# Antibody mutations against the uS3 KH domain

The target is the KH type-2 domain of small ribosomal subunit protein uS3 from Protochlamydia amoebophila.

Target (residues unprefixed): IRAYLLKKPALVGVSAIKIKRMSGKVEVTIVTARPGLVIGKKGAEIDVLKGELSKLTGKEVWVAVEEVK

Starting Fv (heavy chain H:, light chain L:, each numbered sequentially): VH: EVQLVQSGAEVKKPGSSVKVSCKASGYSFSNNVFSWVRQAPGQGLEWMGVILPFLDVANYAQKFQGRVTITADESTSTAYMELSSLRSEDTAVYYCARGFFLRIFSIEYWGQGTLVTVSS VL: NFMLTQPHSVSESPGKTVTISCTRSSGSIDDSYVQWYQQRPGSAPTTVIYEGNNRPSGVPDRFSGSIDSSSNSASLTISGLKTEDEADYYCQSYDNKELAMVFGGGTKLTVL

Here is the predicted structure of the unmutated complex.
């Protein structure tokens, strides 16, 4: 499994999704070696995800991206 | 490689419920989005709903609202779809599907399918 | 909600090029990404195009996707047809207001 993941760079770029729940709010932290892929051009991909998660949860969703090295 | 292995075929009576399992391997289960899609004999693909295990949130197609429950068990890396109040028109192959990373409404991998037959 | 309309069937000879259309009934085809799935008889679907024109690993470059905003449609183009390409093809998009996947009705491709 570890060797397989190292051969798939796009898939190896994510190591964790951390969730912090607060009254009426959810903070989603995406820990990745590839932050550009998650954020997208000018933040477009992260903004779409944030909107989708907010609608699905019915809460204000904050999305943060942390780089892992 | 990623594999989605579903439970075996089932024969059910009208009015009963079915619960289909989908065990995921190859990646962290909680980082992925899973959908359920069914296909009646000779028919097209029909989306039933989605689960985001990392948020413990599910969303369902309007047609199935009230009859379908989609759940996930992170400890066993298994997603479930339960359909209640079965009718003959619920006879179909039920597929679990995993999206591309953080892409809720696309599908990268498909399970092998589970035939559910509802016989009168 | 919107529908995605595909031709029921298309056919073409080996080595030729076929295009399968996918027309959105309301709202803009540009509002959401379009995916394409291939399903051979008796098998589960597989993804051949995602998010417009991206190919998963292992899908040959003779498969391509496109969008035509003026006709409000997406297309799957398969060049250099092989007999192994004979399958049902489904387009799929999503309703970003209802957060639901929408599938086209499917197109049976026959390679003669």
């Amino acid at each position: 499994i570890r060797a397989y993941l190292l051969k798939k760079p796009a898939l190896v770029g994510v190591s964790a999704i951390k969730i912090k729940r607060m009254s009426g709010k959810v903070e989603v932290t995406i820990v990745t070696a590839r932050p550009g892929l998650v954020i997208g051009k000018k933040g477009a991909e992260i903004d779409v995800l944030k909107g989708e998660l907010s609608k699905l949860t019915g809460k204000e969703v904050w999305v943060a991206v942390e780089e892992v090295k | 490689e990623v594999q989605l292995v579903q439970s075996g075929a089932e024969v059910k009576k009208p009015g009963s419920s079915v619960k289909v399992s989908c065990k995921a391997s190859g990646y962290s289960f909680s980082n992925n989005v899973f959908s359920w899609v069914r296909q009646a004999p000779g028919q097209g693909l029909e989306w039933m709903g989605v689960i985001l295990p990392f948020l413990d949130v599910a969303n369902y197609a309007q047609k199935f609202q009230g009859r379908v429950t989609i759940t996930a068990d992170e400890s066993t890396s298994t997603a479930y779809m339960e359909l209640s109040s079965l009718r003959s028109e619920d006879t179909a192959v039920y597929y679990c599907a995993r999206g591309f990373f953080l892409r809720i409404f696309s599908i990268e991998y498909w399970g092998q399918g589970t035939l559910v037959t509802v016989s009168s | 909600n919107f529908m995605l309309t595909q031709p029921h069937s298309v056919s073409e000879s080996p080595g030729k090029t076929v295009t399968i259309s996918c027309t959105r009934s309301s709202g803009s085809i540009d509002d959401s990404y379009v995916q394409w799935y291939q399903q051979r008889p008796g098998s589960a679907p597989t993804t051949v195009i995602y998010e417009g024109n991206n190919r998963p690993s292992g899908v040959p470059d003779r498969f391509s996707g496109s969008i035509d905003s003026s006709s409000n449609s997406a297309s799957l183009t398969i060049s250099g047809l092989k007999t192994e390409d004979e399958a049902d093809y489904y387009c799929q998009s999503y309703d970003n207001k209802e957060l639901a996947m929408v599938f086209g009705g499917g197109t049976k491709l026959t390679v003669l």

All structures and effects on binding here are computed estimates, untested by experiment.

## The heavy-chain loops and the hydrophobic face

Candidate 1. In CDR-H2, H:F54 only grazes target residues I17, I19 and R21. What does H:F54A do?

Prediction: The modelled interaction gets stronger, and this becomes the best design so far. Alanine packs against I19 and makes a backbone hydrogen bond to R21. The pose shifts, with H:F101 trading V14 for V28 and L53, so removing the ring probably lets the loops seat better.

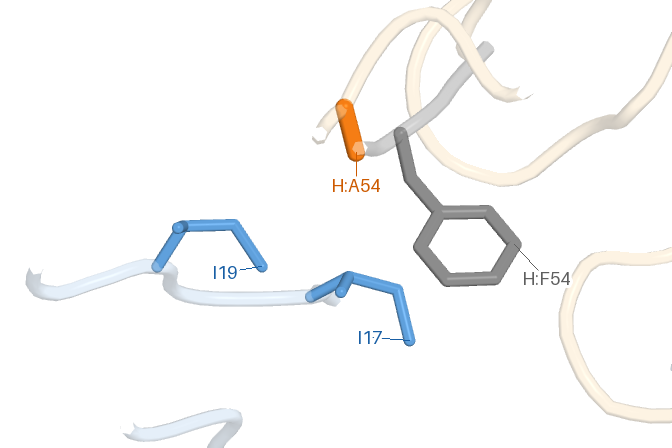
H:F54A near I17 and I19, with the old side chain gray, the new one orange and target residues blue. Throughout, dashed lines are the polar contacts of just the one model drawn; the text counts only contacts that most of the models share.

Candidate 2. H:L102 in CDR-H3 rests against I30 and V38. How does H:L102M compare with the best design so far?

Prediction: It ranks about the same, and leucine stays. Methionine also reaches L11 and L49, but its flexibility may offset the extra packing.

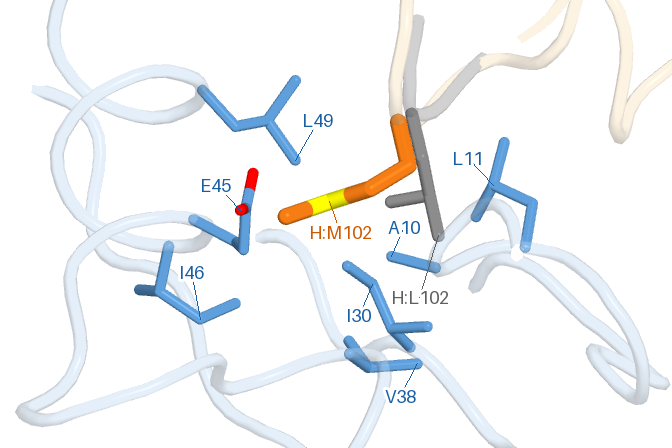
H:L102M among target residues including L11, I30, V38 and L49.

Candidate 3. Its neighbor H:F101 lies against I17, V28 and L53. What follows from H:F101P?

Prediction: Predicted binding is far weaker, and the mutation is dropped. The complex cannot be placed reliably. Proline likely both empties a hydrophobic site and constrains the loop's backbone.

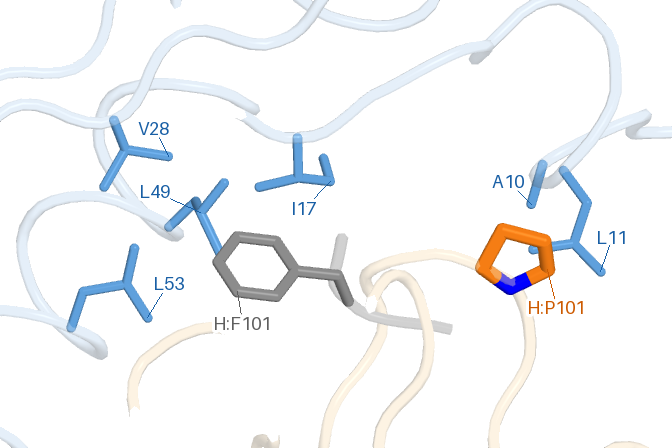
H:F101P laid onto the earlier pose, near target I17, V28, L49 and L53.

## The charged helix and its surroundings

Candidate 4. L:N96 in CDR-L3 just brushes K55. What is the effect of L:N96M?

Prediction: It is predicted to weaken binding, so asparagine remains. Methionine only skims V48 and K55, the pose shifts, and L:E51 leaves K8. The longer, nonpolar side chain seems to find little to pack against.

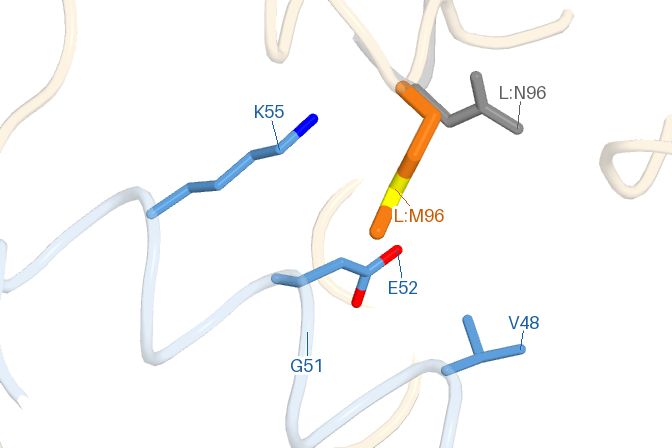
L:N96M near target V48, E52 and K55.

Candidate 5. L:Y33 in CDR-L1 hydrogen-bonds to K8 and E45. How does L:Y33R fare?

Prediction: Predicted binding is stronger, and the mutation joins H:F54A. Arginine forms a salt bridge with E45, suggesting that positive charge suits this acidic part of the helix. Elsewhere, H:F100 gains L6, H:F101 gains L49 and H:Y109 gains L5, which may also help.

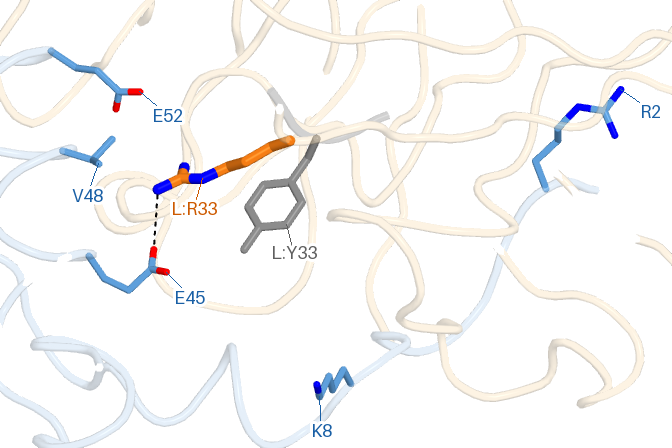
L:Y33R with target K8, E45 and E52.

Candidate 6. H:I104 in CDR-H3 sits loosely beside L49, E52, L53 and L56. What happens with H:I104R?

Prediction: It ranks far lower and is discarded. Arginine packs against L49 and forms a salt bridge with E52, while H:F100 loses L6. Placing a charge among leucines may cost more than the bridge returns.

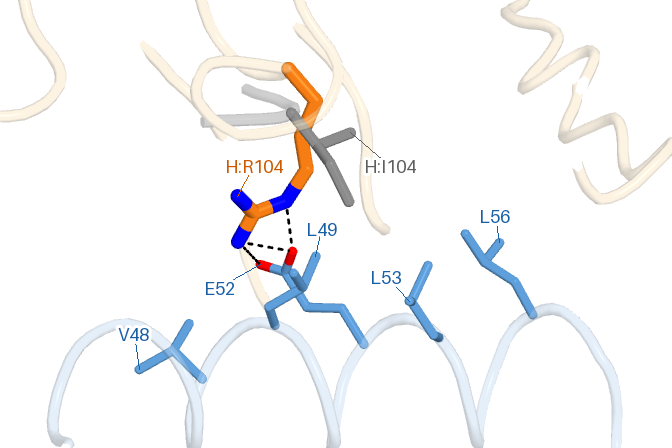
H:I104R beside target L49, E52, L53 and L56.

Candidate 7. H:F101 now contacts I17, V28, L49 and L53. What does H:F101L change?

Prediction: The modelled interaction gets weaker, so phenylalanine stays. Leucine retains only I17, and the pose shifts. It appears too small to span the gap between the target's strands and helix.

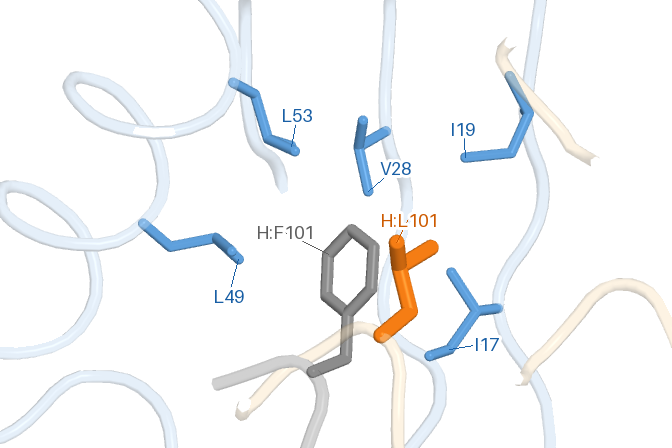
H:F101L among target I17, V28, L49 and L53.

Candidate 8. H:F105 in CDR-H3 makes only glancing contact with E52. How does H:F105N rank?

Prediction: It ranks much lower and is set aside. Asparagine has no stable target contact, and H:F100, H:L102 and H:Y109 lose L6, V14 and L5, respectively. The ring's own contact cannot explain so large an effect; it may support the loop's shape.

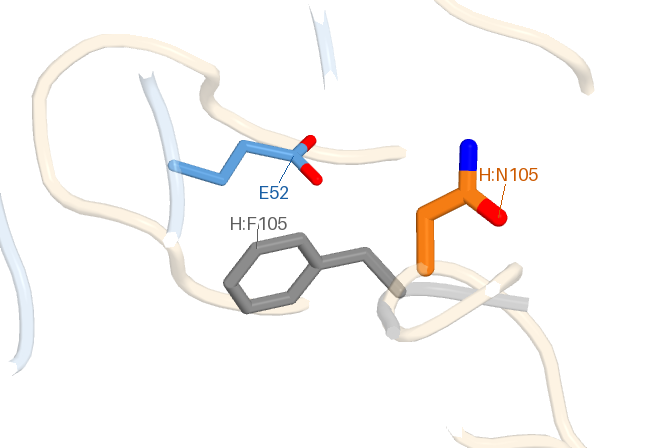
H:F105N near target E52.

Candidate 9. H:N59 in CDR-H2 leans on L56. What comes of H:N59F?

Prediction: Predicted binding is weaker, and asparagine is retained. Phenylalanine still meets L56, while CDR-H3 gains packing there and loses it at L5, L6 and L49. The added bulk may disturb the fit, though the contacts give no clear cause.

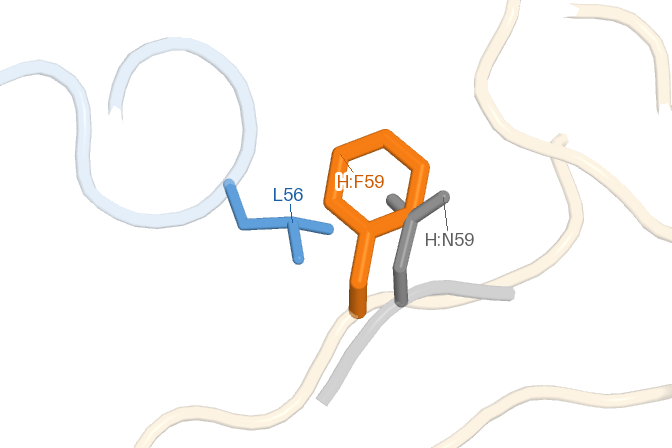
H:N59F beside target L56.

Candidate 10. H:R103 in CDR-H3 forms a salt bridge with E45. What does H:R103D do?

Prediction: It is predicted to weaken binding greatly and is rejected. No reliable pose emerges. Aspartate would remove the bridge and could repel E45.

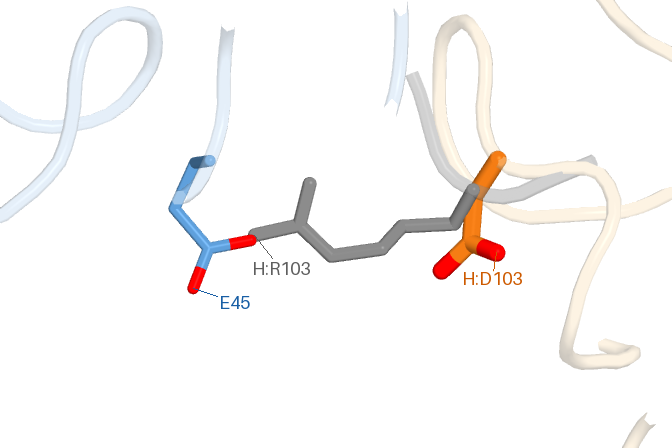
H:R103D laid onto the earlier pose, near target E45.

Candidate 11. What if the same partner of E45 becomes neutral, through H:R103S?

Prediction: This also ranks far lower, so arginine stays. The pose is again uncertain. Since serine is uncharged, repulsion alone cannot explain both results, and loss of the arginine and its bridge is the likelier cause.

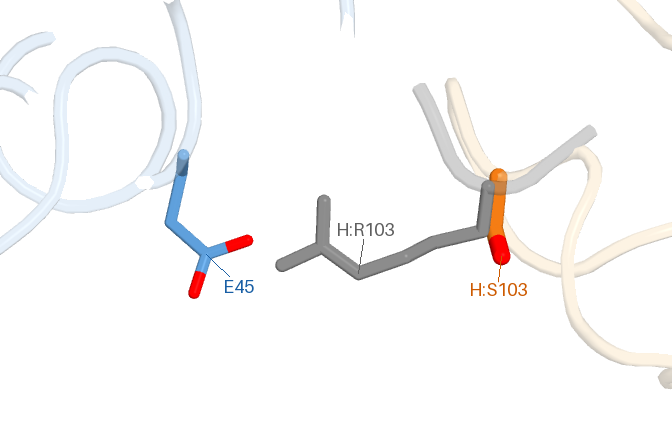
H:R103S laid onto the earlier pose, near target E45.

Candidate 12. L:N96 now makes a backbone hydrogen bond to K55. How does L:N96S compare?

Prediction: Predicted binding is about the same, and the mutation is not adopted. The bond survives a shift in pose. Given the earlier methionine result, a small polar residue seems to suit this position.

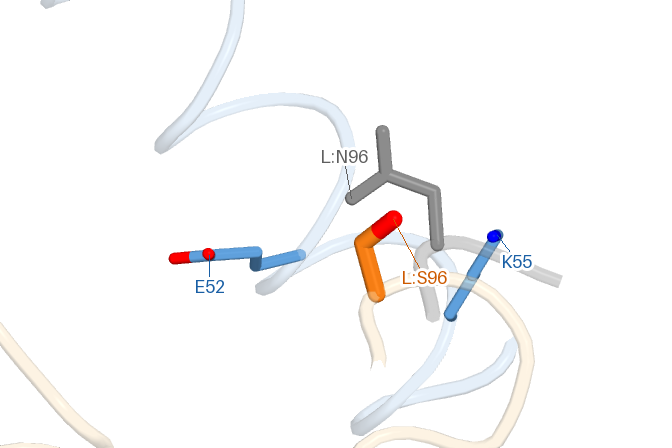
L:N96S with target E52 and K55.

## The strand edge and the N-terminal segment

Candidate 13. H:A54 rests on I19. What is the effect of H:A54D?

Prediction: The ranking hardly moves, and alanine stays. Aspartate keeps the I19 contact, while neighboring H:L55 exchanges I19 for R21. Being smaller than phenylalanine may matter more here than being uncharged.

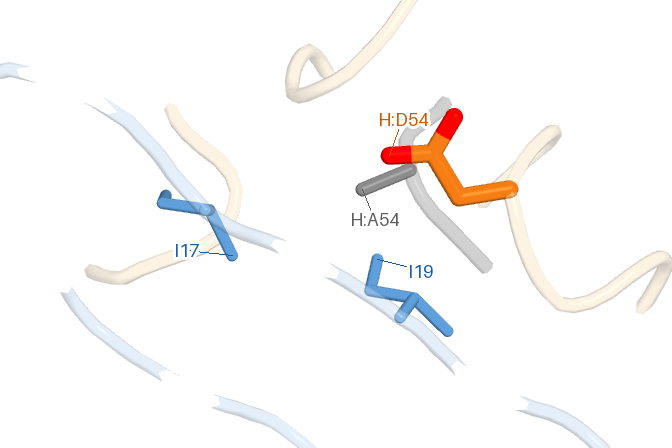
H:A54D beside target I17 and I19.

Candidate 14. H:Y27 in CDR-H1 packs against L6. What follows from H:Y27R?

Prediction: The modelled interaction is essentially unchanged, and tyrosine remains. Arginine finds no lasting partner on the target, suggesting that the original contact contributes little in this design.

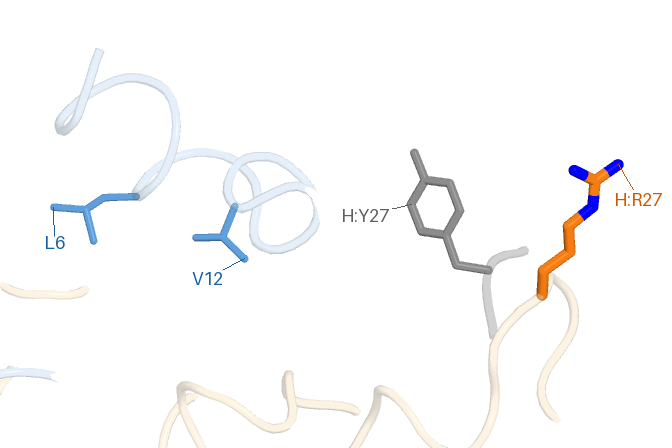
H:Y27R near target L6 and V12.

Candidate 15. H:E108 in CDR-H3 lightly touches Y4 and L11. How does H:E108Y fare?

Prediction: It is predicted to strengthen binding and is carried forward. Tyrosine packs against L6 and L11, which probably suit a ring better than a carboxylate. H:S28, H:S30 and H:N31 also gain hydrogen bonds to the backbone of S15, I17 and L11, respectively, although H:L102 loses V14 and I30.

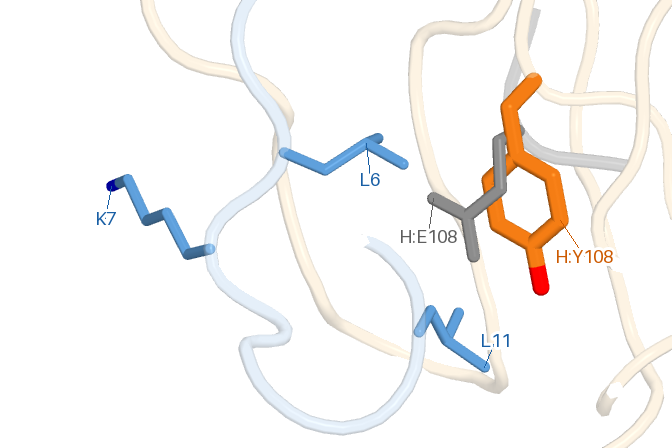
H:E108Y with target L6, K7 and L11.

Candidate 16. L:R55 in CDR-L2 scarcely reaches K7. What does L:R55K change?

Prediction: It ranks level with the best design so far, which keeps arginine. Lysine makes no persistent target contact, consistent with a peripheral position.

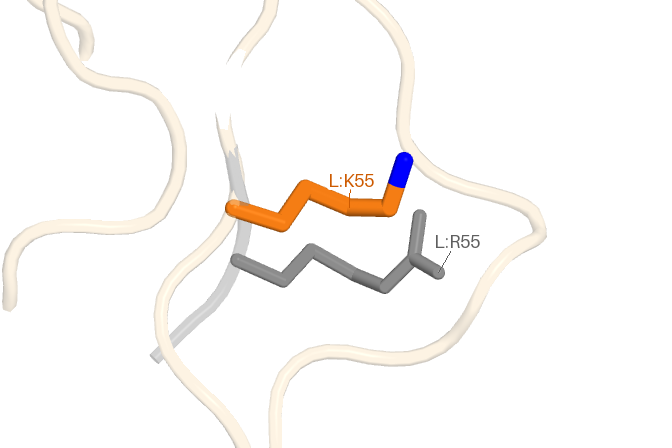
L:R55K, with no target residue close enough to draw.

Candidate 17. H:Y109 in CDR-H3 lies against Y4 and L6 and hydrogen-bonds to the Y4 backbone. What happens with H:Y109W?

Prediction: Predicted binding holds steady, and tyrosine stays. Tryptophan retains only L6. H:N31 takes over backbone bonds to S15 and I17 from H:S28 and H:S30, and H:L102 regains V14, so gains and losses may balance.

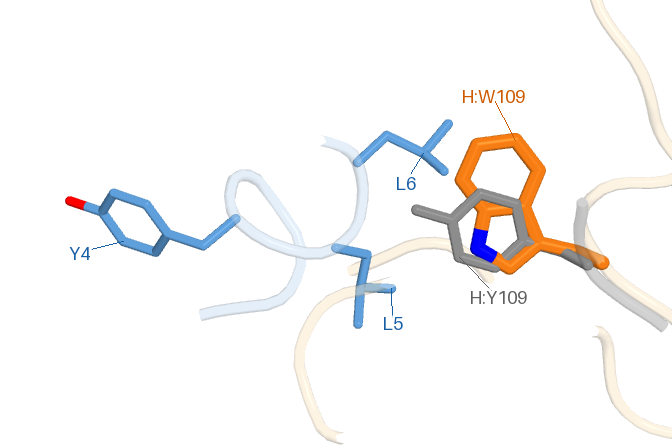
H:Y109W beside target Y4, L5 and L6.

Candidate 18. H:S28 in CDR-H1 hydrogen-bonds to the S15 backbone. How does H:S28T rank?

Prediction: It ranks about equally and is not kept. Threonine merely brushes S15, but H:N31 picks up a bond to that backbone, perhaps compensating.

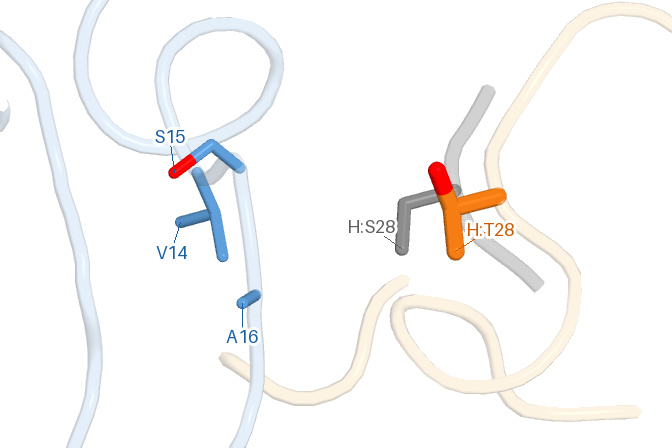
H:S28T near target V14, S15 and A16.

## The whole interface

The best design overall combines H:F54A/H:E108Y/L:Y33R, and its predicted binding is far stronger than that of the start.

Final Fv: VH: EVQLVQSGAEVKKPGSSVKVSCKASGYSFSNNVFSWVRQAPGQGLEWMGVILPALDVANYAQKFQGRVTITADESTSTAYMELSSLRSEDTAVYYCARGFFLRIFSIYYWGQGTLVTVSS VL: NFMLTQPHSVSESPGKTVTISCTRSSGSIDDSRVQWYQQRPGSAPTTVIYEGNNRPSGVPDRFSGSIDSSSNSASLTISGLKTEDEADYYCQSYDNKELAMVFGGGTKLTVL

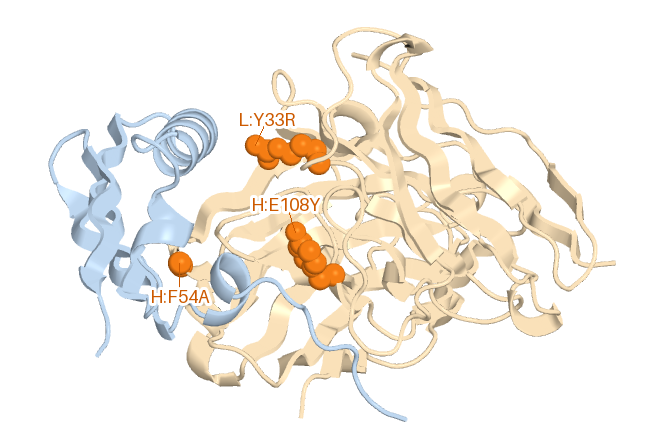
The final complex, with the target pale blue, the binder pale orange and side chains that differ from the start as orange spheres.

The predictions favor aromatic CDR-H3 residues on the target's hydrophobic surfaces: H:F101 across I17, V28, L49 and L53, and H:Y108 alongside H:F100 on L6 and L11. They also favor keeping hydrophobic H:I104 and H:F105, despite their sparse contacts.

Facing the acidic helix, they favor H:R103, paired with E45, and L:R33, which pairs with E52 in the final model. Small side chains suit H:54, and small polar ones suit L:96.

The changes predicted to weaken binding are the ones to avoid: proline or leucine at H:101, loss of arginine at H:103, arginine at H:104, asparagine at H:105, and bulky nonpolar residues at H:54, H:59 or L:96. An added contact, even a salt bridge, does not by itself make predicted binding stronger.